Designing a Nanobody Against a DUF4325 Protein

The nanobody covers a patch of loops and neighbouring helices on a DUF4325 domain-containing protein from Candidatus Terrybacteria, a surface that mixes hydrophobic, polar and charged side chains. All structures here are predicted, and every statement about binding is computed from them rather than measured.

Target sequence: MVGLRINMVDFGTFLSDRKKADADFLSVEPKLLAMPDGAVVVLNFEGISMLTPSFADEFITRVRSVVGKDRVEIEGTDDSVLQNAIETADWV

Starting nanobody: EVQLVESGGGLVQAGGSLRLSCAASGSTFNIYLMGWYRQAPGKQRVVVASINSGGSTFYSNSVKGRFTISRDNAKNTVYLQMNSLKPEDTAVYYCWLDTYGARQYWGQGTQVTVSS

The two are predicted to dock like this:
């Protein structure tokens, strides 16, 4: 079941700065910590104009460290550029 | 490791033009994206424009139609042609890049000042 949906466009449409990725993570961390056990967080990238490997790596790694990698789902990655950035960060 | 060197900043009258250059050197084989950020006094740095290795570009809304980013892949150099400059374009402009290995590099910045 989905415990939290994060629309990444709420942080801006150009997601590139690793320092900003850290700040954006901190803004949602309380909600992640409040999720029920076994719930899934959905990261929705629909509407993003640019996503860099550094931003994706920082943000996704931090979310996975809080909730566990099996409880993170990624959506809105139809653009090949966005998908390449996610795959670089995801490394699986 | 990558080093970035900016050039081309300066003082210009409103309505004028400047061309910024940024050369990347060192281990440059894995560059994903190059671009420019700017930081006005007392503000956070914000993206201006970017270009990927395939030539696809991004511009912030405040510079669309006035600024043009271009790239020479053989020289690992990015250029920013800034036309119709306004006083609100006054900032330190930082060259920036991200790699496929998720490493970021920033230049030391070049001052652009647009007088009324």
């Amino acid at each position: 079941m989905v415990g939290l949906r994060i629309n990444m466009v709420d942080f801006g449409t150009f997601l590139s700065d690793r320092k900003k990725a850290d700040a954006d993570f901190l803004s949602v961390e309380p909600k992640l910590l409040a999720m029920p056990d076994g719930a899934v967080v959905v990261l929705n990238f629909e509407g993003i104009s640019m996503l860099t490997p550094s931003f994706a790596d920082e943000f996704i790694t931090r979310v996975r460290s809080v909730v566990g990698k099996d409880r993170v789902e990624i959506e809105g990655t139809d653009d090949s550029v966005l998908q390449n950035a996610i795959e670089t960060a995801d490394w699986v | 490791e990558v080093q970035l060197v900016e050039s081309g900043g300066g003082l210009v009258q409103a309505g004028g033009s400047l061309r910024l250059s940024c050369a990347a050197s060192g281990s440059t084989f894995n560059i994903y994206l190059m671009g420019w950020y700017r930081q006005a006094p007392g503000k956070q740095r914000v993206v201006v424009a970017s270009i990927n290795s395939g030539g696809s570009t991004f511009y912030s809304n405040s510079v669309k139609g006035r600024f043009t980013i271009s790239r020479d892949n053989a020289k690992n150099t990015v250029y920013l042609q800034m036309n119709s400059l306004k006083p609100e374009d006054t900032a330190v402009y930082y060259c920036w890049l991200d790699t496929y290995g998720a490493r970021q590099y920033w230049g030391q910045g070049t001052q652009v000042t647009v007088s009324s």

Each variant makes swaps in the incumbent, the best nanobody so far. Residues are numbered sequentially along each chain, not by an antibody scheme.

1. What happens if CDR3 takes D98V and Y100N? Prediction: Computed binding goes down sharply. In the incumbent, Asp98 hydrogen-bonds to the target's Thr52 and Ser54, while the binder's Tyr100 only grazes the surface. The variant has no reliable bound position. Valine's side chain cannot form those bonds, a likely cause, though the swaps are not tested separately.

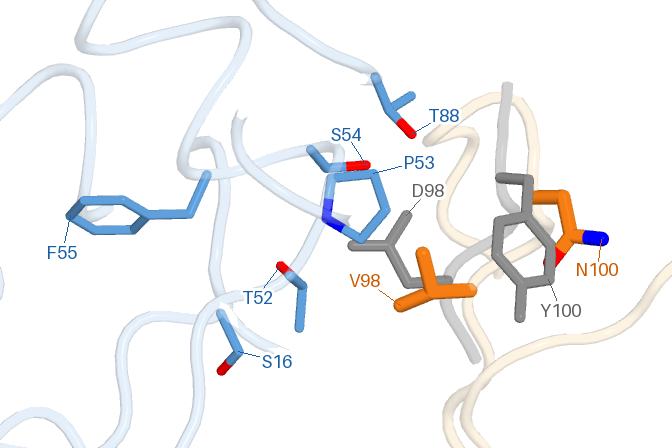
D98V and Y100N near target Thr52, Ser54 and Thr88, with old side chains gray, new ones orange and target residues blue. The close-ups each come from a single predicted structure, whose polar contacts are dashed; the text counts only contacts that most of the models share.

2. How does serine fare at both positions, with D98S and Y100S? Prediction: The pair is expected to reduce affinity greatly, and the model cannot place the binder with confidence. Serine can hydrogen-bond, but it is shorter than aspartate and uncharged, so it may be a poor partner for target Thr52 and Ser54.

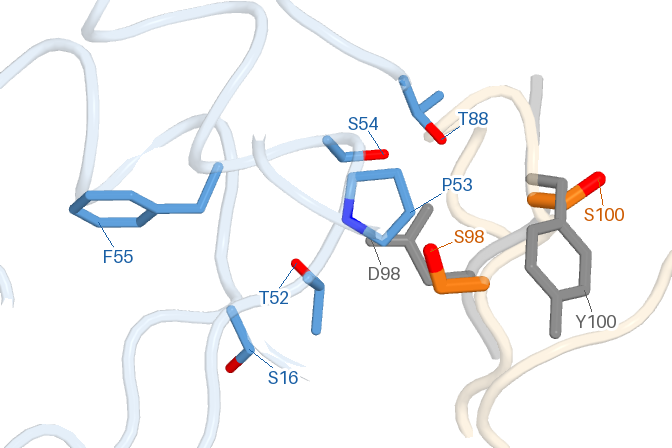
D98S and Y100S beside target Thr52, Pro53, Ser54 and Thr88.

3. What does Q104W do on its own? Prediction: This CDR3 swap is predicted to destabilize the complex severely. The binder's Gln104 hydrogen-bonds to the backbone of target Ser16 and Arg18 and rests against Ser54. With tryptophan, no dependable arrangement emerges, plausibly because its large ring fits this polar site badly.

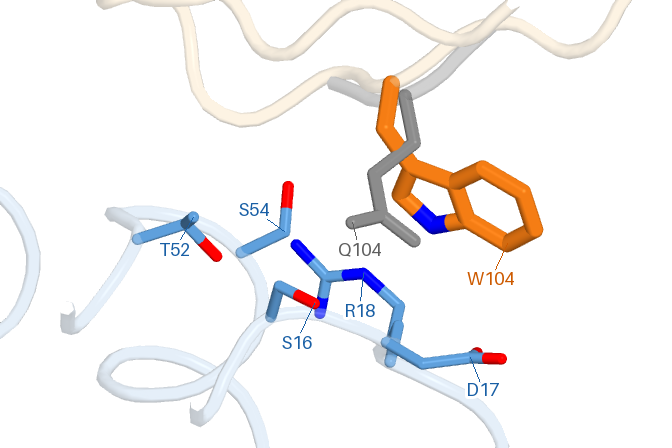
Q104W with target Ser16, Asp17, Arg18 and Ser54.

4. Suppose L33G in CDR1 comes with D98R: what follows? Prediction: Computed binding drops steeply, leaving the docking uncertain. Glycine removes the side chain that lies against target Met50, and arginine brings a long, positive group to the spot where aspartate meets target Thr52 and Ser54. Either could be responsible.

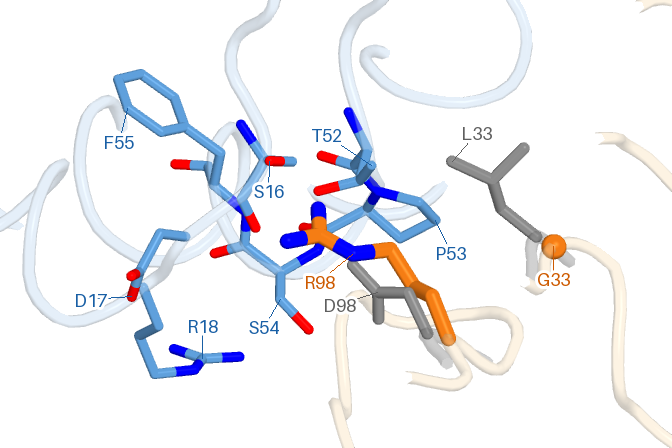
D98R and L33G, shown with target Thr52, Pro53 and Ser54.

5. What is the effect of one added hydroxyl, F58Y in CDR2? Prediction: It is expected to reduce affinity by a wide margin. The binder's Phe58 sits against target Phe14 and Ser49, and the tyrosine variant finds no convincing placement. The hydroxyl may be hard to accommodate, but the contacts do not explain so large an effect.

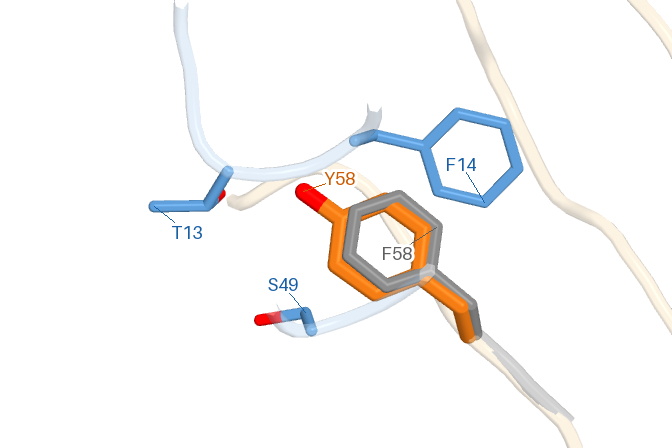
F58Y next to target Thr13, Phe14 and Ser49.

6. Where do Y32F, D98N and T99W lead together? Prediction: Computed binding goes far down, and no new contacts can be trusted. In the incumbent, Tyr32 of CDR1 leans on target Thr52 and Pro53, and Thr99 just brushes that proline. Asparagine keeps the shape of the binder's Asp98 without its charge, which may matter, although any of these swaps could contribute.

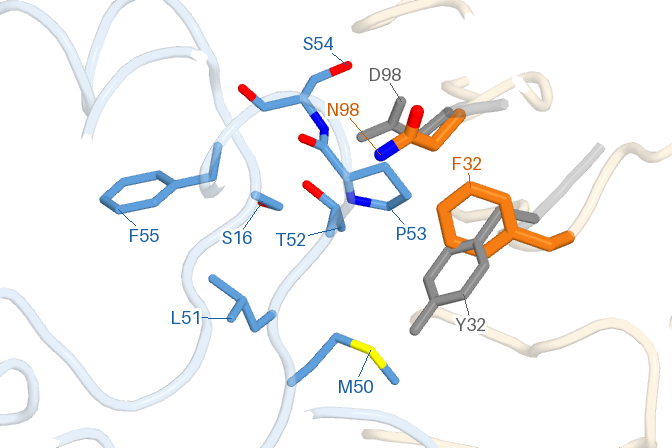
Y32F and D98N among target Met50, Thr52, Pro53 and Ser54.

7. What about N30S with A102P? Prediction: They are predicted to destabilize the complex greatly, and its geometry is unresolved. The binder's Asn30 has no lasting contact, but its Ala102 makes backbone hydrogen bonds to target Arg18 and Ser54. Proline lacks an amide hydrogen and restricts the backbone, so it may disrupt that pairing.

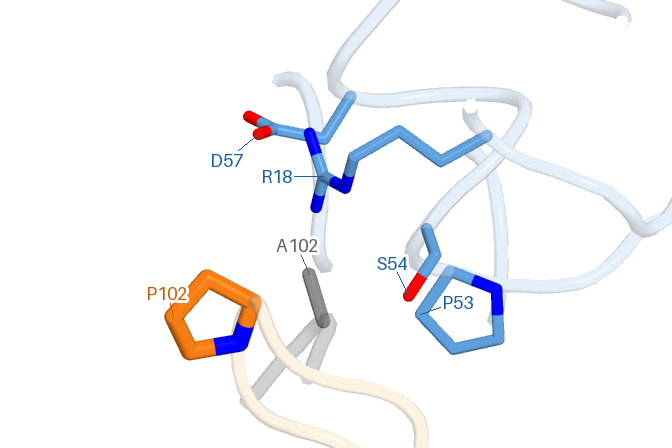
A102P facing target Arg18, Pro53, Ser54 and Asp57.

8. What if one side chain shrinks and another grows, as in Y32V and A102W? Prediction: Computed binding falls heavily, with no settled way of docking. Both original residues touch target Pro53. Valine may cover it less well, and tryptophan may crowd the CDR3 backbone away from its partners.

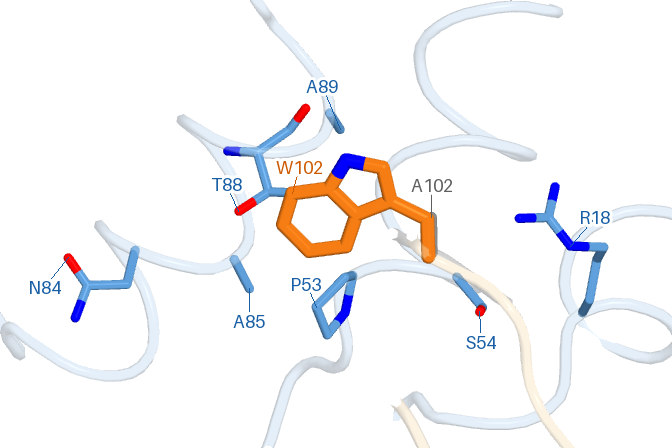
A102W with target Arg18, Pro53, Ser54 and Thr88.

9. How do N52V, D98S and A102G combine? Prediction: The set is expected to reduce affinity strongly, and the binder's position is again unclear. Its Asn52 makes no consistent contact, so suspicion falls on CDR3, where the aspartate facing target Thr52 and Ser54 is gone and glycine may loosen the loop.

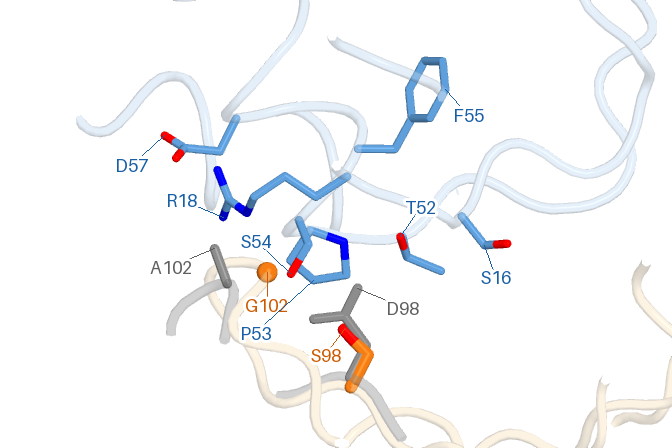
A102G and D98S near target Arg18, Thr52, Ser54 and Asp57.

10. What comes of L33I, G101Q and Q104E? Prediction: Computed binding goes up, and this variant becomes the incumbent. The new Ile33 keeps leucine's contact with target Met50 and adds Phe14 and Thr52, while the binder's Trp96 also reaches Phe14. Binder position 101 still has no steady partner. The new Glu104 keeps the bond to the target's Arg18 backbone, loses the one to Ser16 and sits near the like-charged Asp17. Better packing may outweigh that repulsion, but no swap is isolated.

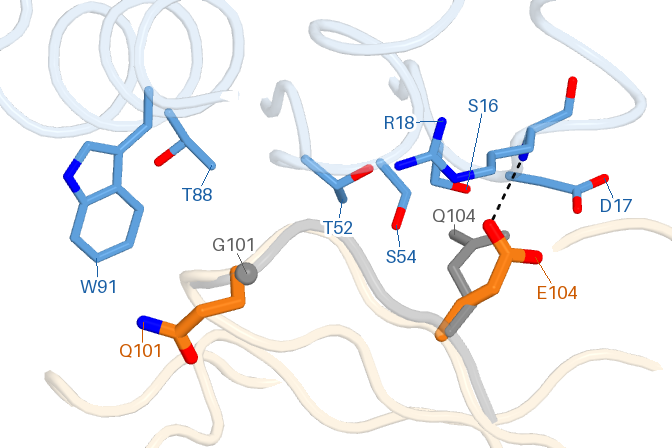
Q104E and G101Q with target Ser16, Asp17, Arg18 and Thr88.

11. What does Y32F do alone? Prediction: It is predicted to stabilize the complex, and it is carried forward. In the incumbent, Tyr32 touches target Pro53 and Val81; phenylalanine keeps both and adds Met50. Elsewhere, the binder's Trp106 settles against target Asp17. A ring without a hydroxyl probably suits the hydrophobic patch better, which suggests that the other swaps drove the loss in variant 6, though the background differs.

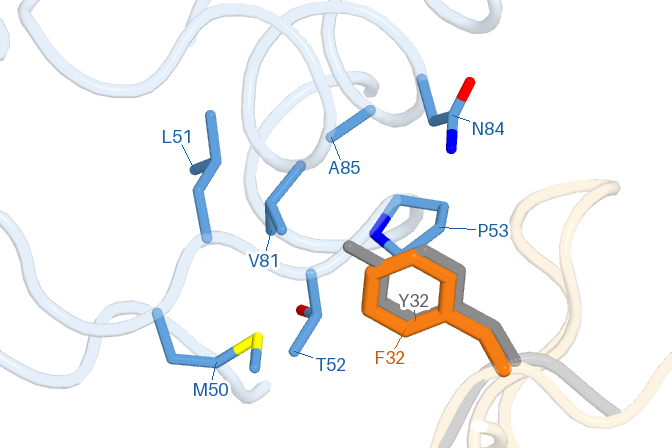
Y32F amid target Met50, Pro53 and Val81.

12. How does the incumbent respond to Q101G and A102R? Prediction: Computed binding goes down. The new Arg102 keeps alanine's backbone bonds, forms a salt bridge with target Asp57, touches Thr88 and Val92, and bonds to the Thr88 backbone. However, the binder's Tyr100 loses its own backbone bond to Thr88, and glycine gives up a faint touch there. That exchange, or a more flexible loop, may cost more than the added contacts return.

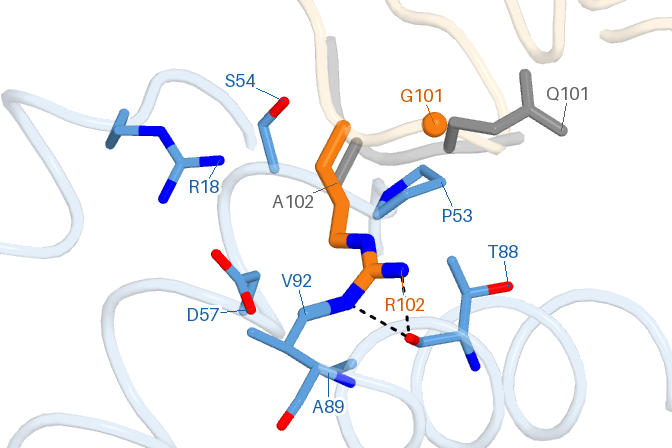
A102R and Q101G beside target Asp57, Thr88 and Val92.

13. What should we expect from F32Y, F58I and Y100F? Prediction: These swaps are expected to reduce affinity. The restored Tyr32 holds target Pro53 but loses Met50 and Val81, and the new Phe100 lacks the backbone bond to target Thr88. Although Ile58 reaches target Phe14 and Met50, the binder's Ser50 and Trp96 come away from Phe14. The cost may be spread across these sites.

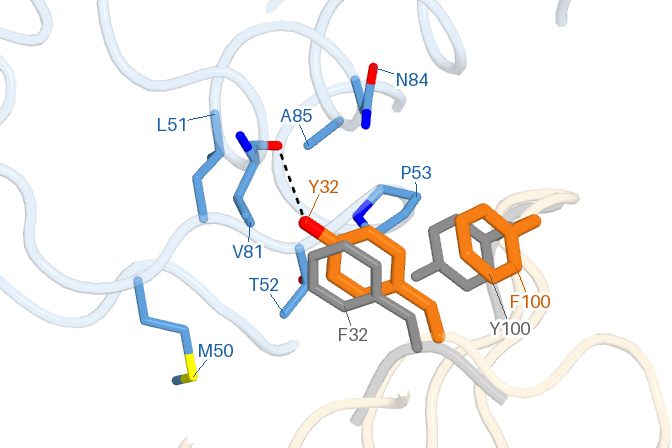
F32Y and Y100F with target Met50, Pro53, Val81 and Asn84.

14. And D98L together with A102S? Prediction: The pair is predicted to destabilize the complex badly, yielding no trustworthy bound structure. Leucine cannot reproduce aspartate's hydrogen bonds to target Thr52 and Ser54, the likelier problem. Serine also adds polarity where alanine nestles against target Pro53 and Asp57.

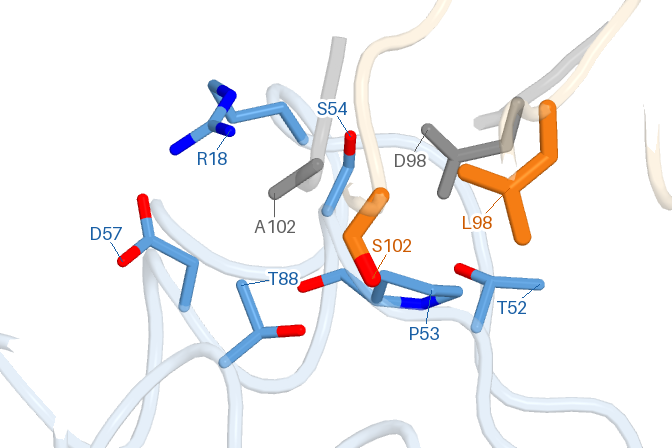
A102S and D98L near target Thr52, Pro53, Ser54 and Asp57.

15. Which way do I33L, Y100Q and R103W move things? Prediction: Computed binding goes down a long way. In the incumbent, Ile33 contacts target Phe14 and Met50, Tyr100 bonds through its backbone to target Thr88, and Arg103 skims target Ser54. The variant's placement is too uncertain to reveal which change matters.

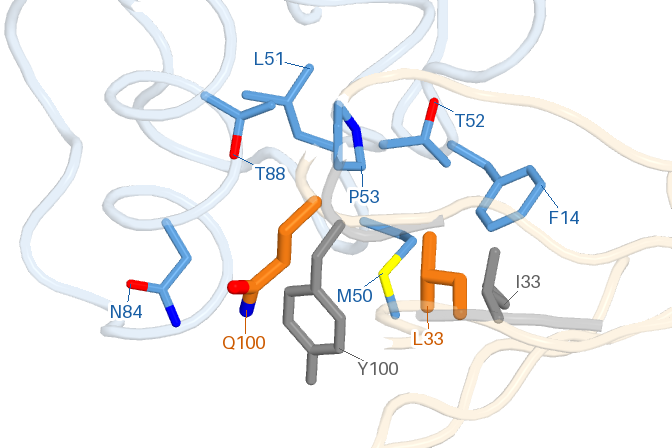
I33L and Y100Q with target Phe14, Met50 and Thr88.

16. What happens when CDR2 takes N52D and F58Q? Prediction: The swaps are expected to enhance affinity, and both enter the incumbent. The new Gln58 still lies against target Phe14, and it now also touches Ser49 and hydrogen-bonds to that residue's side chain and backbone. Binder position 52 only grazes target Met50, before and after, while Asp98 gains packing against target Thr52. The contacts point to glutamine, though it is never tested alone.

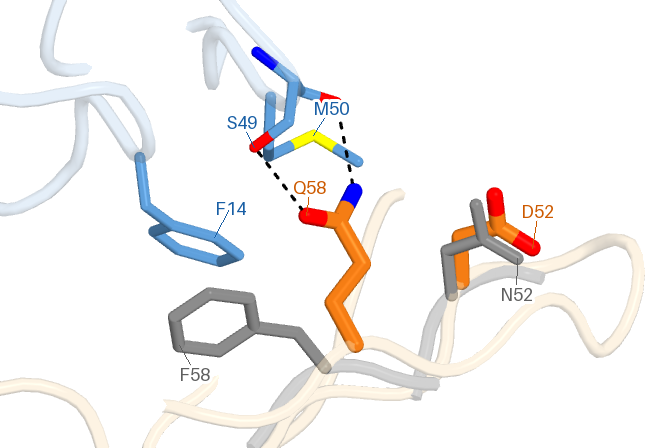
F58Q and N52D beside target Phe14, Ser49 and Met50.

17. What do two conservative swaps, F32Y and D98N, bring? Prediction: They are predicted to destabilize the complex substantially. The new Asn98 still bonds to target Ser54 but no longer to Thr52, and Tyr32 loses target Met50. Further off, the binder's Arg45 loses its salt bridge to target Asp17, and its Gln58 loses the bond to the target's Ser49 backbone. New hydrogen bonds from binder Tyr37 and Glu104 apparently do not compensate.

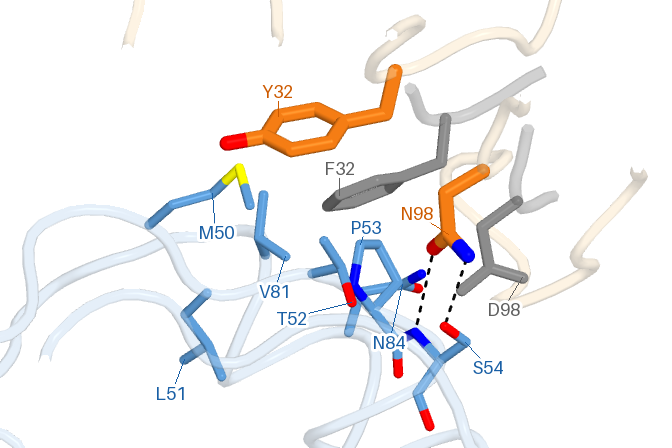
D98N and F32Y among target Met50, Thr52, Ser54 and Val81.

The best design overall is variant 16, which carries Y32F, L33I, N52D, F58Q, G101Q and Q104E. Its computed binding is far above that of the start, and its interface is predicted with confidence.

Final nanobody: EVQLVESGGGLVQAGGSLRLSCAASGSTFNIFIMGWYRQAPGKQRVVVASIDSGGSTQYSNSVKGRFTISRDNAKNTVYLQMNSLKPEDTAVYYCWLDTYQAREYWGQGTQVTVSS

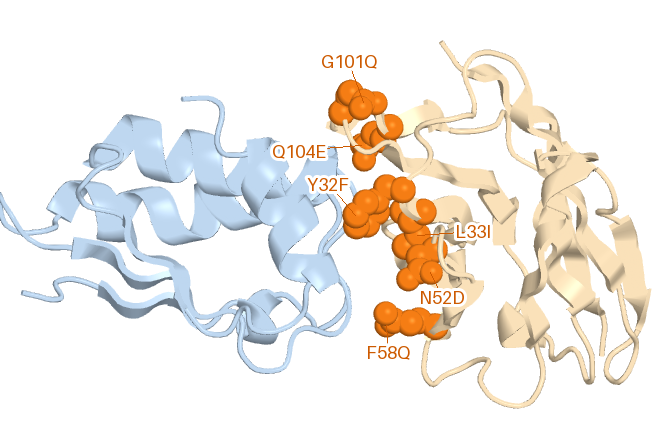
The whole final complex, with the target pale blue, the binder pale orange and side chains that differ from the start as orange spheres.

What, then, does this target want? In CDR3, the predictions favor aspartate at 98, bonding to target Thr52 and Ser54. Every variant that replaces it fares far worse, although each also carries other swaps. They also favor a small alanine at 102, with its backbone paired to target Arg18 and Ser54, and glutamate or glutamine at 104.

Around that polar centre, the predictions favor hydrophobic Phe32 and Ile33 on the binder, covering the target's Met50, Pro53 and Val81 patch. At binder position 58 they favor glutamine, which can both lie against target Phe14 and bond to Ser49. Framework Tyr37 and Arg45, never varied, engage target Ser16 and Asp17.

The clearest things to avoid in the binder are tryptophan at 104 and tyrosine at 58, each strongly disfavored on its own. Replacing Tyr100 or Ala102 also looks risky, though that evidence comes only from combined swaps.